The target is an AraC family transcriptional regulator from Clostridia, possibly a single domain of the full protein. The binding site brings together part of its N-terminal helix and a short loop with the helices on either side.

Target sequence: MTQYFSQQTELIKEIHQQLTEHLDQRFTIAELSKQYLINTSTLKEIFKAVYGQPIATYMKEFRVRQAMKLLRETDASIADIANQVGYETQGKFSKAFKDVVQVLPTEYRKMQH

Starting binder, a 76-residue minibinder: PSEDEEFVEFVKEMMSLIAGALRRLAKRLAKKKAKGGDGSEEEIEELERQMAFLRYNYNGYAKELEEFYRRRAAAQ

The predicted pose of the binder on its target:
């Protein structure tokens, strides 16, 4: 049990690095499980144990935090920022952003001056 | 295909991939045990750890498949 948890924890850290270093890409739980030959239920459980949240929730917040930085530091359009942080459409991005920050991306940007 | 069919096919595919990886590691392990030599004990232990990890994950999928069929049978 301890041996398996430690090895799985190492793989979960690799998965975290892959996800956070490639925000413009989306990886499903199924794809990650196949890549690392790990059970999908185990992947979800260990990720939540190590990072405190389900993988999807964690990544949504991570992407939104990156978007907040881009909104503050650049003049990039909302559509360009959405694409850079891995959202297919501005609409999906704006919804996710509002869920996390409680305001729309355009509203957030206005607040920064 | 239905969501149930997609689930079953995915689990079977994963079990097949893991079984293939186990077969490859088993061949390497047998070769290492037959040759021996300096450092082979450490490498043998590492191979055994990898195989144990894969068996654990294979069994996880097997249990999920058994539970799926049990629940499907109970619903009929």
């Amino acid at each position: 049990m301890t041996q398996y948890f430690s090895q799985q924890t190492e793989l979960i850290k690799e998965i975290h690095q892959q996800l956070t270093e490639h925000l413009d890409q989306r990886f499903t739980i199924a794809e990650l499980s196949k890549q690392y030959l790990i059970n999908t239920s185990t992947l979800k459980e260990i990720f939540k144990a190590v990072y405190g949240q389900p993988i999807a929730t964690y990544m949504k917040e991570f992407r939104v935090r990156q978007a907040m930085k881009l909104l503050r530091e650049t003049d990039a359009s909302i559509a360009d920022i959405a694409n850079q942080v891995g959202y297919e459409t501005q609409g999906k991005f704006s919804k996710a952003f509002k869920d996390v920050v409680q305001v729309l991306p355009t509203e957030y940007r206005k607040m920064q001056h | 295909p239905s969501e149930d069919e997609e689930f079953v096919e995915f689990v079977k595919e994963m079990m097949s991939l893991i079984a293939g990886a186990l077969r490859r590691l088993a061949k390497r392990l047998a070769k290492k045990k037959a040759k021996g030599g300096d450092g082979s004990e450490e490498e043998i232990e590492e191979l055994e750890r990898q195989m144990a990890f894969l068996r654990y994950n294979y069994n996880g999928y097997a249990k999920e498949l058994e539970e799926f069929y049990r629940r499907r049978a109970a619903a009929q």

At the start, the binder's first helix lay against target Ala30, Ser33, Lys34, Leu37 and Thr40. Its second helix reached from the target's N-terminal patch of Tyr4, Gln7, Gln8 and Leu11 to the loop at Leu37, Ile38 and Asn39. All structures and outcomes here reflect how a prediction model saw the interface, and none was measured in a laboratory.

The first variant combined Glu13Leu and Tyr61His. Binder Glu13 had formed a salt bridge with target Lys34, while Tyr61 had rested against target Asn39 and hydrogen-bonded to the backbone of Ile38 and Thr40. The pair scored far below the starting design, and the binder could not be placed with confidence. Leucine cannot form a salt bridge and histidine has a shorter reach than tyrosine, so either change may have been costly.

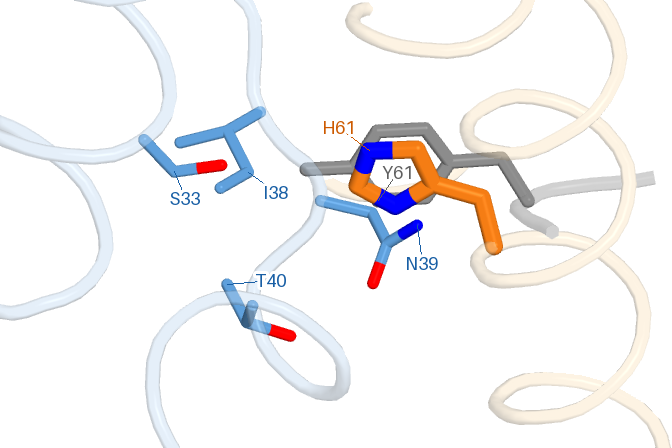
Tyr61His near target Ile38, Asn39 and Thr40, with the old side chain in gray, the new one in orange and target residues in blue. Here and below, any dashes link polar atoms that lie close in one sampled model; only those that persist from model to model count as bonds in the text.

Glu13Phe, Tyr56Asn and Tyr61Ile altered the same two positions, along with a tyrosine that had leaned on target Tyr4. The calculation strongly disfavored this variant and gave no reliable binding geometry. Removing a charge pair and both tyrosine rings probably took away support across the site.

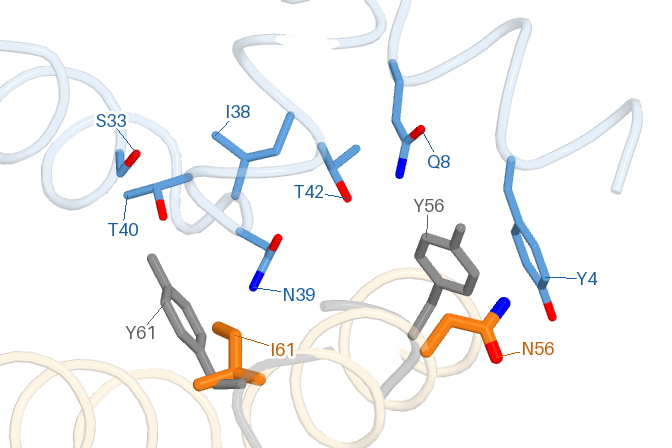
Tyr61Ile and Tyr56Asn overlaid on the earlier pose, near target Tyr4, Ile38, Asn39 and Thr40.

Next, Tyr61Ile was joined by Arg49Glu and Glu64Ser. Besides the loop contacts of Tyr61, this involved the marginal contact of Arg49 with target Gln7 and the hydrogen bonds from Glu64 to target Asn39 and Ser41. The modelled interaction became much weaker. No dependable complex emerged, though it is plausible that two shortened side chains no longer reached the loop region.

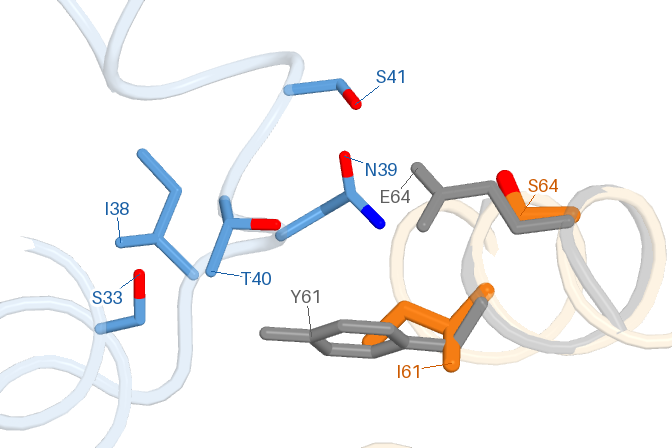
Tyr61Ile and Glu64Ser superimposed on the earlier pose, beside target Ile38, Asn39, Thr40 and Ser41.

Asn57Phe and Tyr61Phe replaced two residues that hydrogen-bonded to the target's backbone, Asn57 at Asn39 and Tyr61 at Ile38 and Thr40. Asn57 had also packed against target Ile38 and Asn39. Together the mutations were expected to hurt badly, and the binder's position became uncertain. A bulky ring at 57 may fit poorly where a small amide met the backbone, but its effect was not isolated.

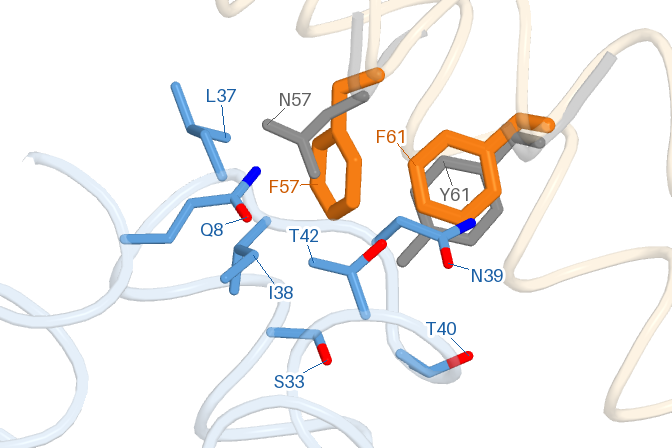
Asn57Phe and Tyr61Phe laid over the earlier pose, with target Leu37, Ile38, Asn39 and Thr40.

Ala21Val came with Phe53Gln. The alanine had only grazed target Leu37, whereas the phenylalanine had nestled among target Gln7, Gln8, Leu11 and Ile38. This variant fell far below the start, with no convincing placement on the target. A polar, flexible glutamine is probably a poor substitute for a ring that bridges the N-terminal helix and the loop, although the valine could have contributed.

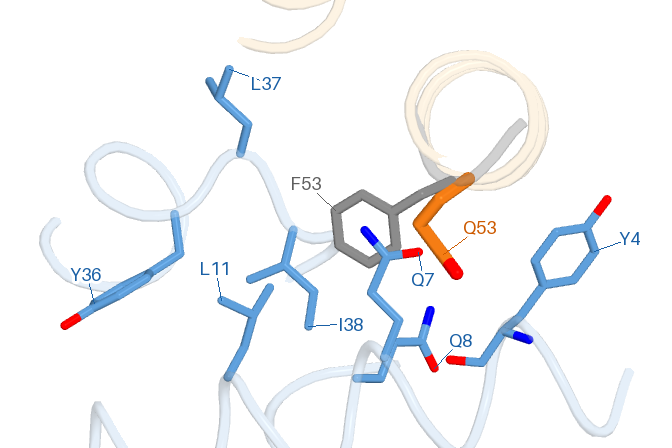
Phe53Gln overlaid on the earlier pose, among target Gln7, Gln8, Leu11 and Ile38.

Phe53Trp enlarged that same ring, and Met14Tyr replaced a methionine lying across target Ser33, Lys34 and Leu37. The combination was heavily disfavored. The model settled on no clear arrangement, perhaps because one or both positions lacked room for a larger, rigid side chain.

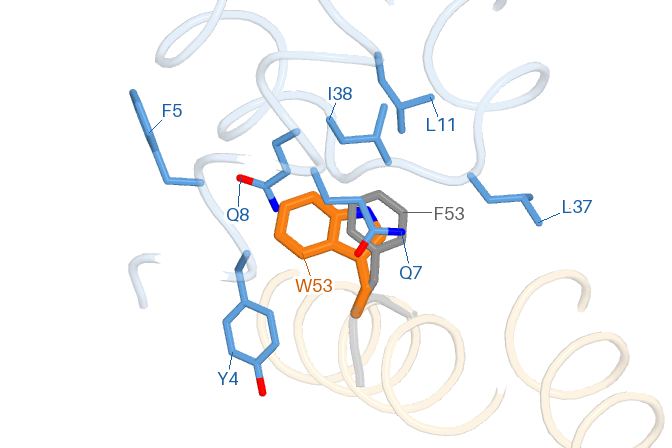
Phe53Trp set onto the earlier pose, near target Tyr4, Gln7, Gln8, Leu11 and Ile38.

Leu54Trp and Glu64Lys changed a leucine that touched target Leu37 and the glutamate bonded to target Asn39 and Ser41. The predicted interaction weakened sharply, leaving no trustworthy contacts to inspect. Tryptophan may have crowded Leu37, and lysine cannot accept hydrogen bonds as a carboxylate does.

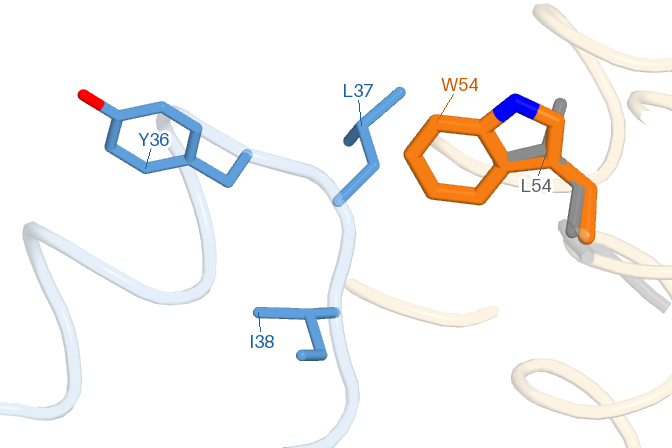
Leu54Trp superimposed on the earlier pose, beside target Tyr36, Leu37 and Ile38.

Another variant carried Arg49Ser, Tyr61Phe and Glu64Asp. Arg49 had brushed target Gln7, Tyr61 had bonded to the backbone of target Ile38 and Thr40, and Glu64 to Asn39 and Ser41. It scored above the start and became the best design so far, with all three mutations carried forward. Ser49 now hydrogen-bonded to target Gln7, and Phe61 packed against Ile38 and Asn39. Asp64 kept only the bond to Asn39, which gained another from the backbone of binder Gly60. The tyrosine hydroxyl was therefore dispensable in this setting. Smaller side chains may have let the helix settle better on the loop, but no single mutation can take the credit.

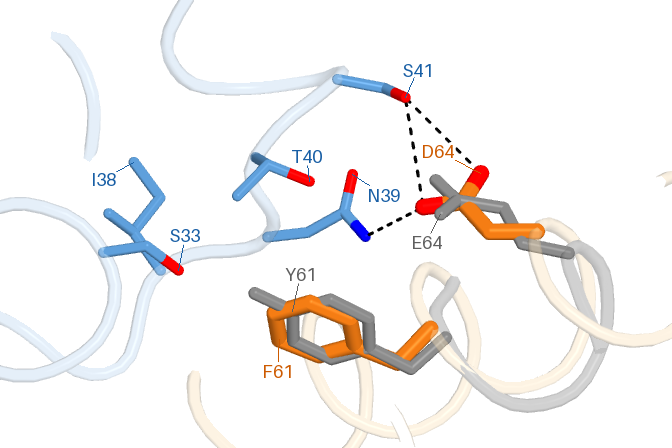
Tyr61Phe and Glu64Asp beside target Ile38, Asn39, Thr40 and Ser41.

Phe61Thr and Asp64Pro then replaced the ring on target Ile38 and Asn39 and the carboxylate bonded to Asn39. The result ranked far below the best design so far. Thr61 scarcely reached Asn39 and Pro64 made no lasting contact, while Asn39 also lost its packing with binder Asn57 and its bond to Gly60. Added contacts with target Lys34 and Tyr4 apparently could not offset the looser hold on the loop. Proline may also have distorted the helix.

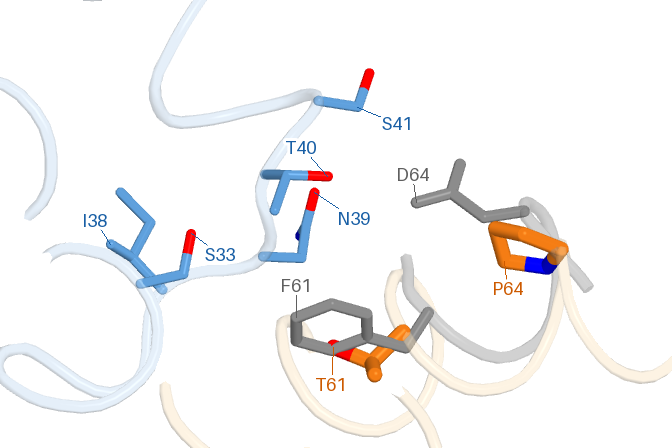
Phe61Thr and Asp64Pro near target Ile38, Asn39, Thr40 and Ser41.

Phe10Tyr added a hydroxyl to a ring resting on target Ala30 and Thr40, and Ala52Phe enlarged a residue touching target Tyr4. The calculation disfavored the pair. Both residues kept their partners, and Tyr10 added a hydrogen bond to the backbone of Ala30, but the bond from binder Gly60 to target Asn39 disappeared. The extra bulk may have shifted the binder, though the contacts do not clearly explain the result.

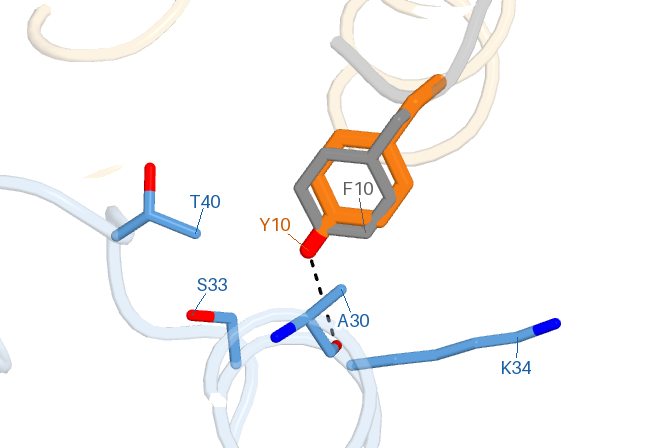
Phe10Tyr with target Ala30, Ser33, Lys34 and Thr40.

Gln50Lys and Gly60Leu were tried together. Gln50 had made only glancing contact with target Gln7, and Gly60 had bonded to target Asn39 through its backbone. The modelled interaction grew stronger, and both mutations were kept in the new best design so far. Leu60 packed against Asn39 in place of the backbone bond, while Lys50 had no stable partner on the target. Binder Phe53 gained contact with target Tyr4, but Ser49 lost its bond to Gln7, Ala52 its packing on Tyr4 and Asn57 its packing on Asn39. Leucine covers more surface than glycine and suits a helix better, which could explain the gain, although a role for Lys50 cannot be excluded.

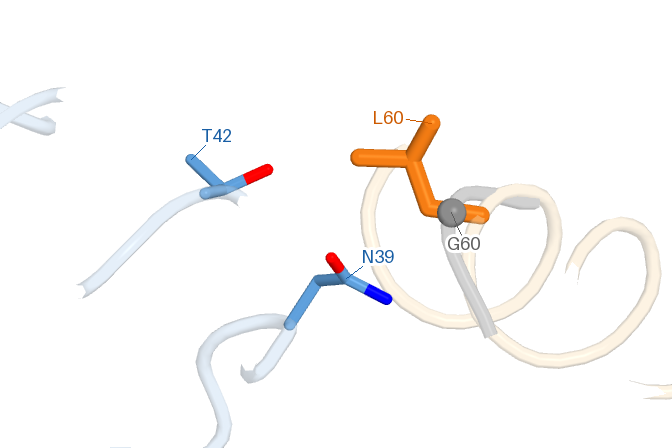
Gly60Leu next to target Asn39 and Thr42.

Glu13Leu, Met14Ile and Tyr56His altered, respectively, the salt bridge to target Lys34, the packing across Ser33, Lys34 and Leu37, and the contact with Tyr4. This set was expected to hurt greatly, and it yielded no credible bound structure. As in the earlier variants at position 13, the lost charge pair is a suspect, but branched isoleucine may also fit less well than flexible methionine.

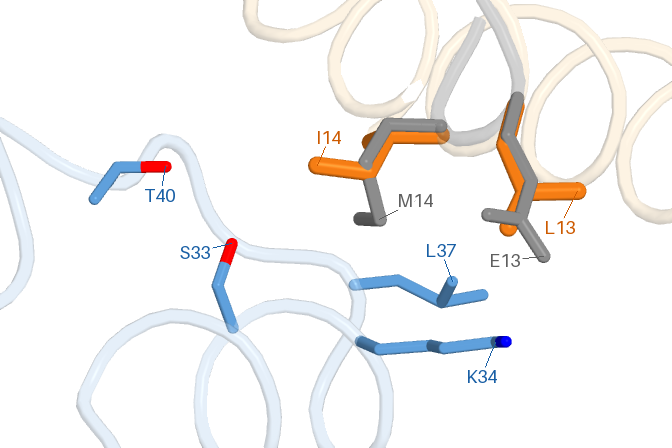
Met14Ile and Glu13Leu laid over the earlier pose, near target Ser33, Lys34 and Leu37.

Ser49Tyr and Phe61Trp enlarged a serine that now only skimmed target Gln7 and the ring on target Ile38 and Asn39. The variant scored far below the best design so far. Tyr49 packed against Gln7 and made a backbone hydrogen bond with it, and binder Ala52 and Phe53 regained contact with target Tyr4 and Ile38, respectively. Trp61 lay on Asn39 and Thr40, having left Ile38. The larger ring may have sat poorly on the loop, and the added contacts did not translate into a better prediction.

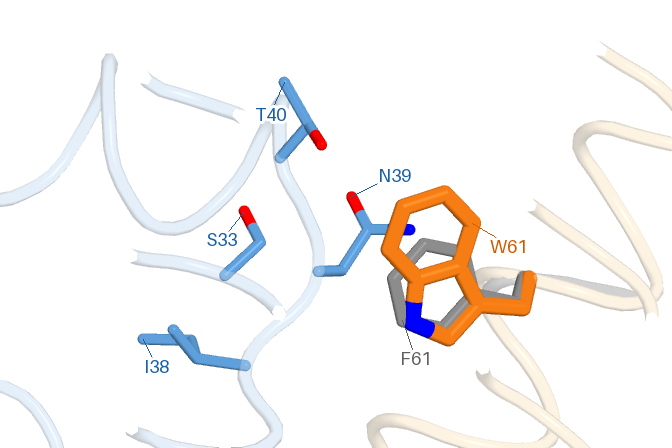
Phe61Trp beside target Ser33, Ile38, Asn39 and Thr40.

Three aromatic residues changed in Phe53Met, Tyr56Trp and Phe61Gln. Phe53 had touched target Tyr4, Gln7, Gln8 and Leu11, Tyr56 had touched Tyr4, and Phe61 had covered Ile38 and Asn39. The computed interaction got weaker. Met53 lost Gln8, Gln61 hardly met Asn39, and binder Asn57 came away from Ile38. However, Trp56 spread over target Thr2, Tyr4 and Thr42, and the binder's first helix added packing on Lys34 and Leu37. These gains may have partly cushioned the loss of two phenyl rings.

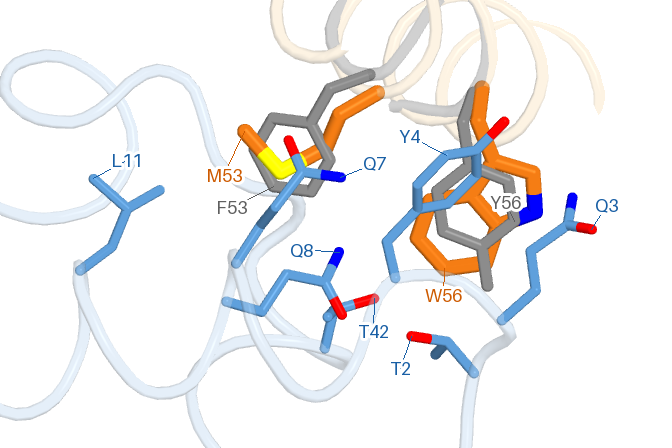
Phe53Met and Tyr56Trp among target Thr2, Tyr4, Gln7, Gln8, Leu11 and Thr42.

Phe10His, Ala52Val and Phe61Trp replaced a ring on target Ala30, an alanine just within reach of target Tyr4, and the ring on the loop. They were strongly disfavored, and the binding mode was left unresolved. This fits the idea that tryptophan is too large at 61, though a more polar residue at 10 or a branched one at 52 could also be responsible.

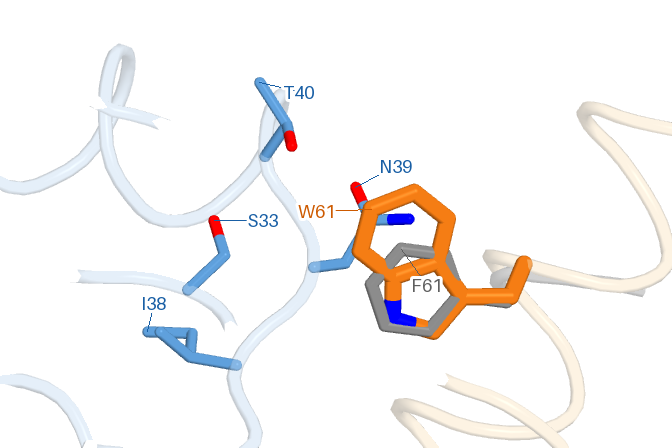
Phe61Trp with target Ser33, Ile38, Asn39 and Thr40.

Val11Ile and Ser40Asp changed two binder residues with no persistent target contact, while Phe61Tyr restored the hydroxyl to the ring on target Ile38 and Asn39. This variant scored below the best design so far. Tyr61 kept that packing and recovered its bonds to the backbone of target Ile38 and Thr40, and binder Phe53 regained Ile38. Ile11 and Asp40 still had no steady partners on the target. The contacts do not explain the decline. Burying a hydroxyl may cost more than its bonds repay, or the other mutations may have affected the binder's fold.

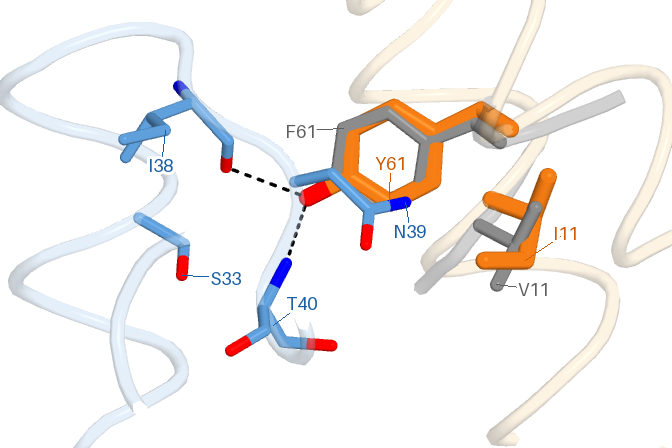
Phe61Tyr and Val11Ile, shown with target Ser33, Ile38, Asn39 and Thr40.

Phe61Tyr was also combined with Phe10Ile and Tyr56Lys, changing the rings that met the target's loop, Ala30 and Tyr4, respectively. The modelled interaction was far weaker, and no placement was reliable. Since tyrosine at 61 had allowed a defined complex before, losing the rings at 10 and 56 seems the likelier cause.

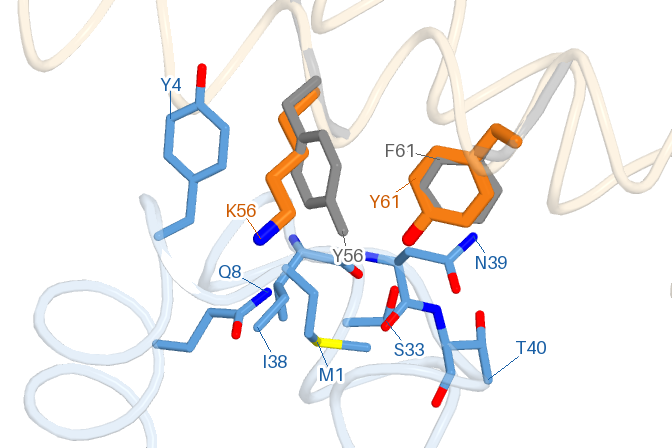
Phe61Tyr and Tyr56Lys overlaid on the earlier pose, near target Tyr4, Ile38, Asn39 and Thr40.

The best design overall carried Arg49Ser, Gln50Lys, Gly60Leu, Tyr61Phe and Glu64Asp. It scored far above the start, and its interface was predicted with confidence.

Final sequence: PSEDEEFVEFVKEMMSLIAGALRRLAKRLAKKKAKGGDGSEEEIEELESKMAFLRYNYNLFAKDLEEFYRRRAAAQ

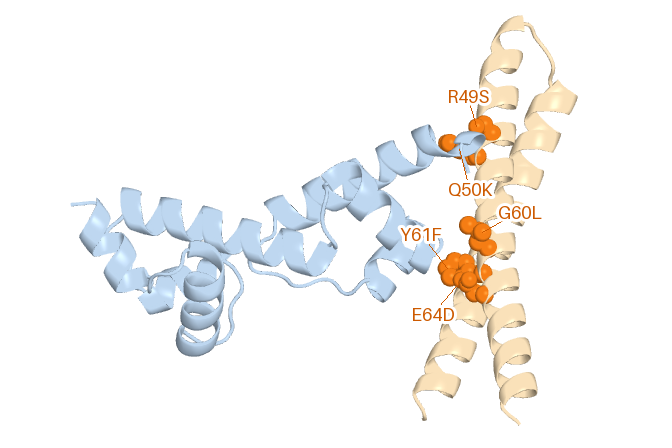
The final complex, with the target in pale blue, the binder in pale orange and side chains that differ from the start as orange spheres.

The predictions favor a binder that fits closely around the target's Ile38 and Asn39. In the best design this took leucine at binder position 60 and phenylalanine at 61 for packing, asparagine at 57 to bond with the backbone of Asn39, and aspartate at 64 for a further hydrogen bond to that residue. Both improvements included a change at this loop.

On either side, the predictions favor keeping the original anchors. Binder Phe53 and Tyr56 present aromatic rings to the target's N-terminal helix. Binder Phe10 covers target Ala30, acidic Glu13 pairs with Lys34, and the aliphatic Met14, Leu17, Ile18 and Leu54 form a nonpolar surface against target Ser33, Lys34 and Leu37.

Disfavored variants included those that removed the charge at 13 or the carboxylate at 64, replaced the rings at 10, 53 or 56, or put large aromatics at 14, 52, 54 or 57. Position 61 fared poorly with tryptophan, histidine and every nonaromatic residue tried. Because all variants changed several residues, these preferences are inferences from combinations. Taken together, they favor side chains sized to the site over extra bulk or extra hydrogen bonds.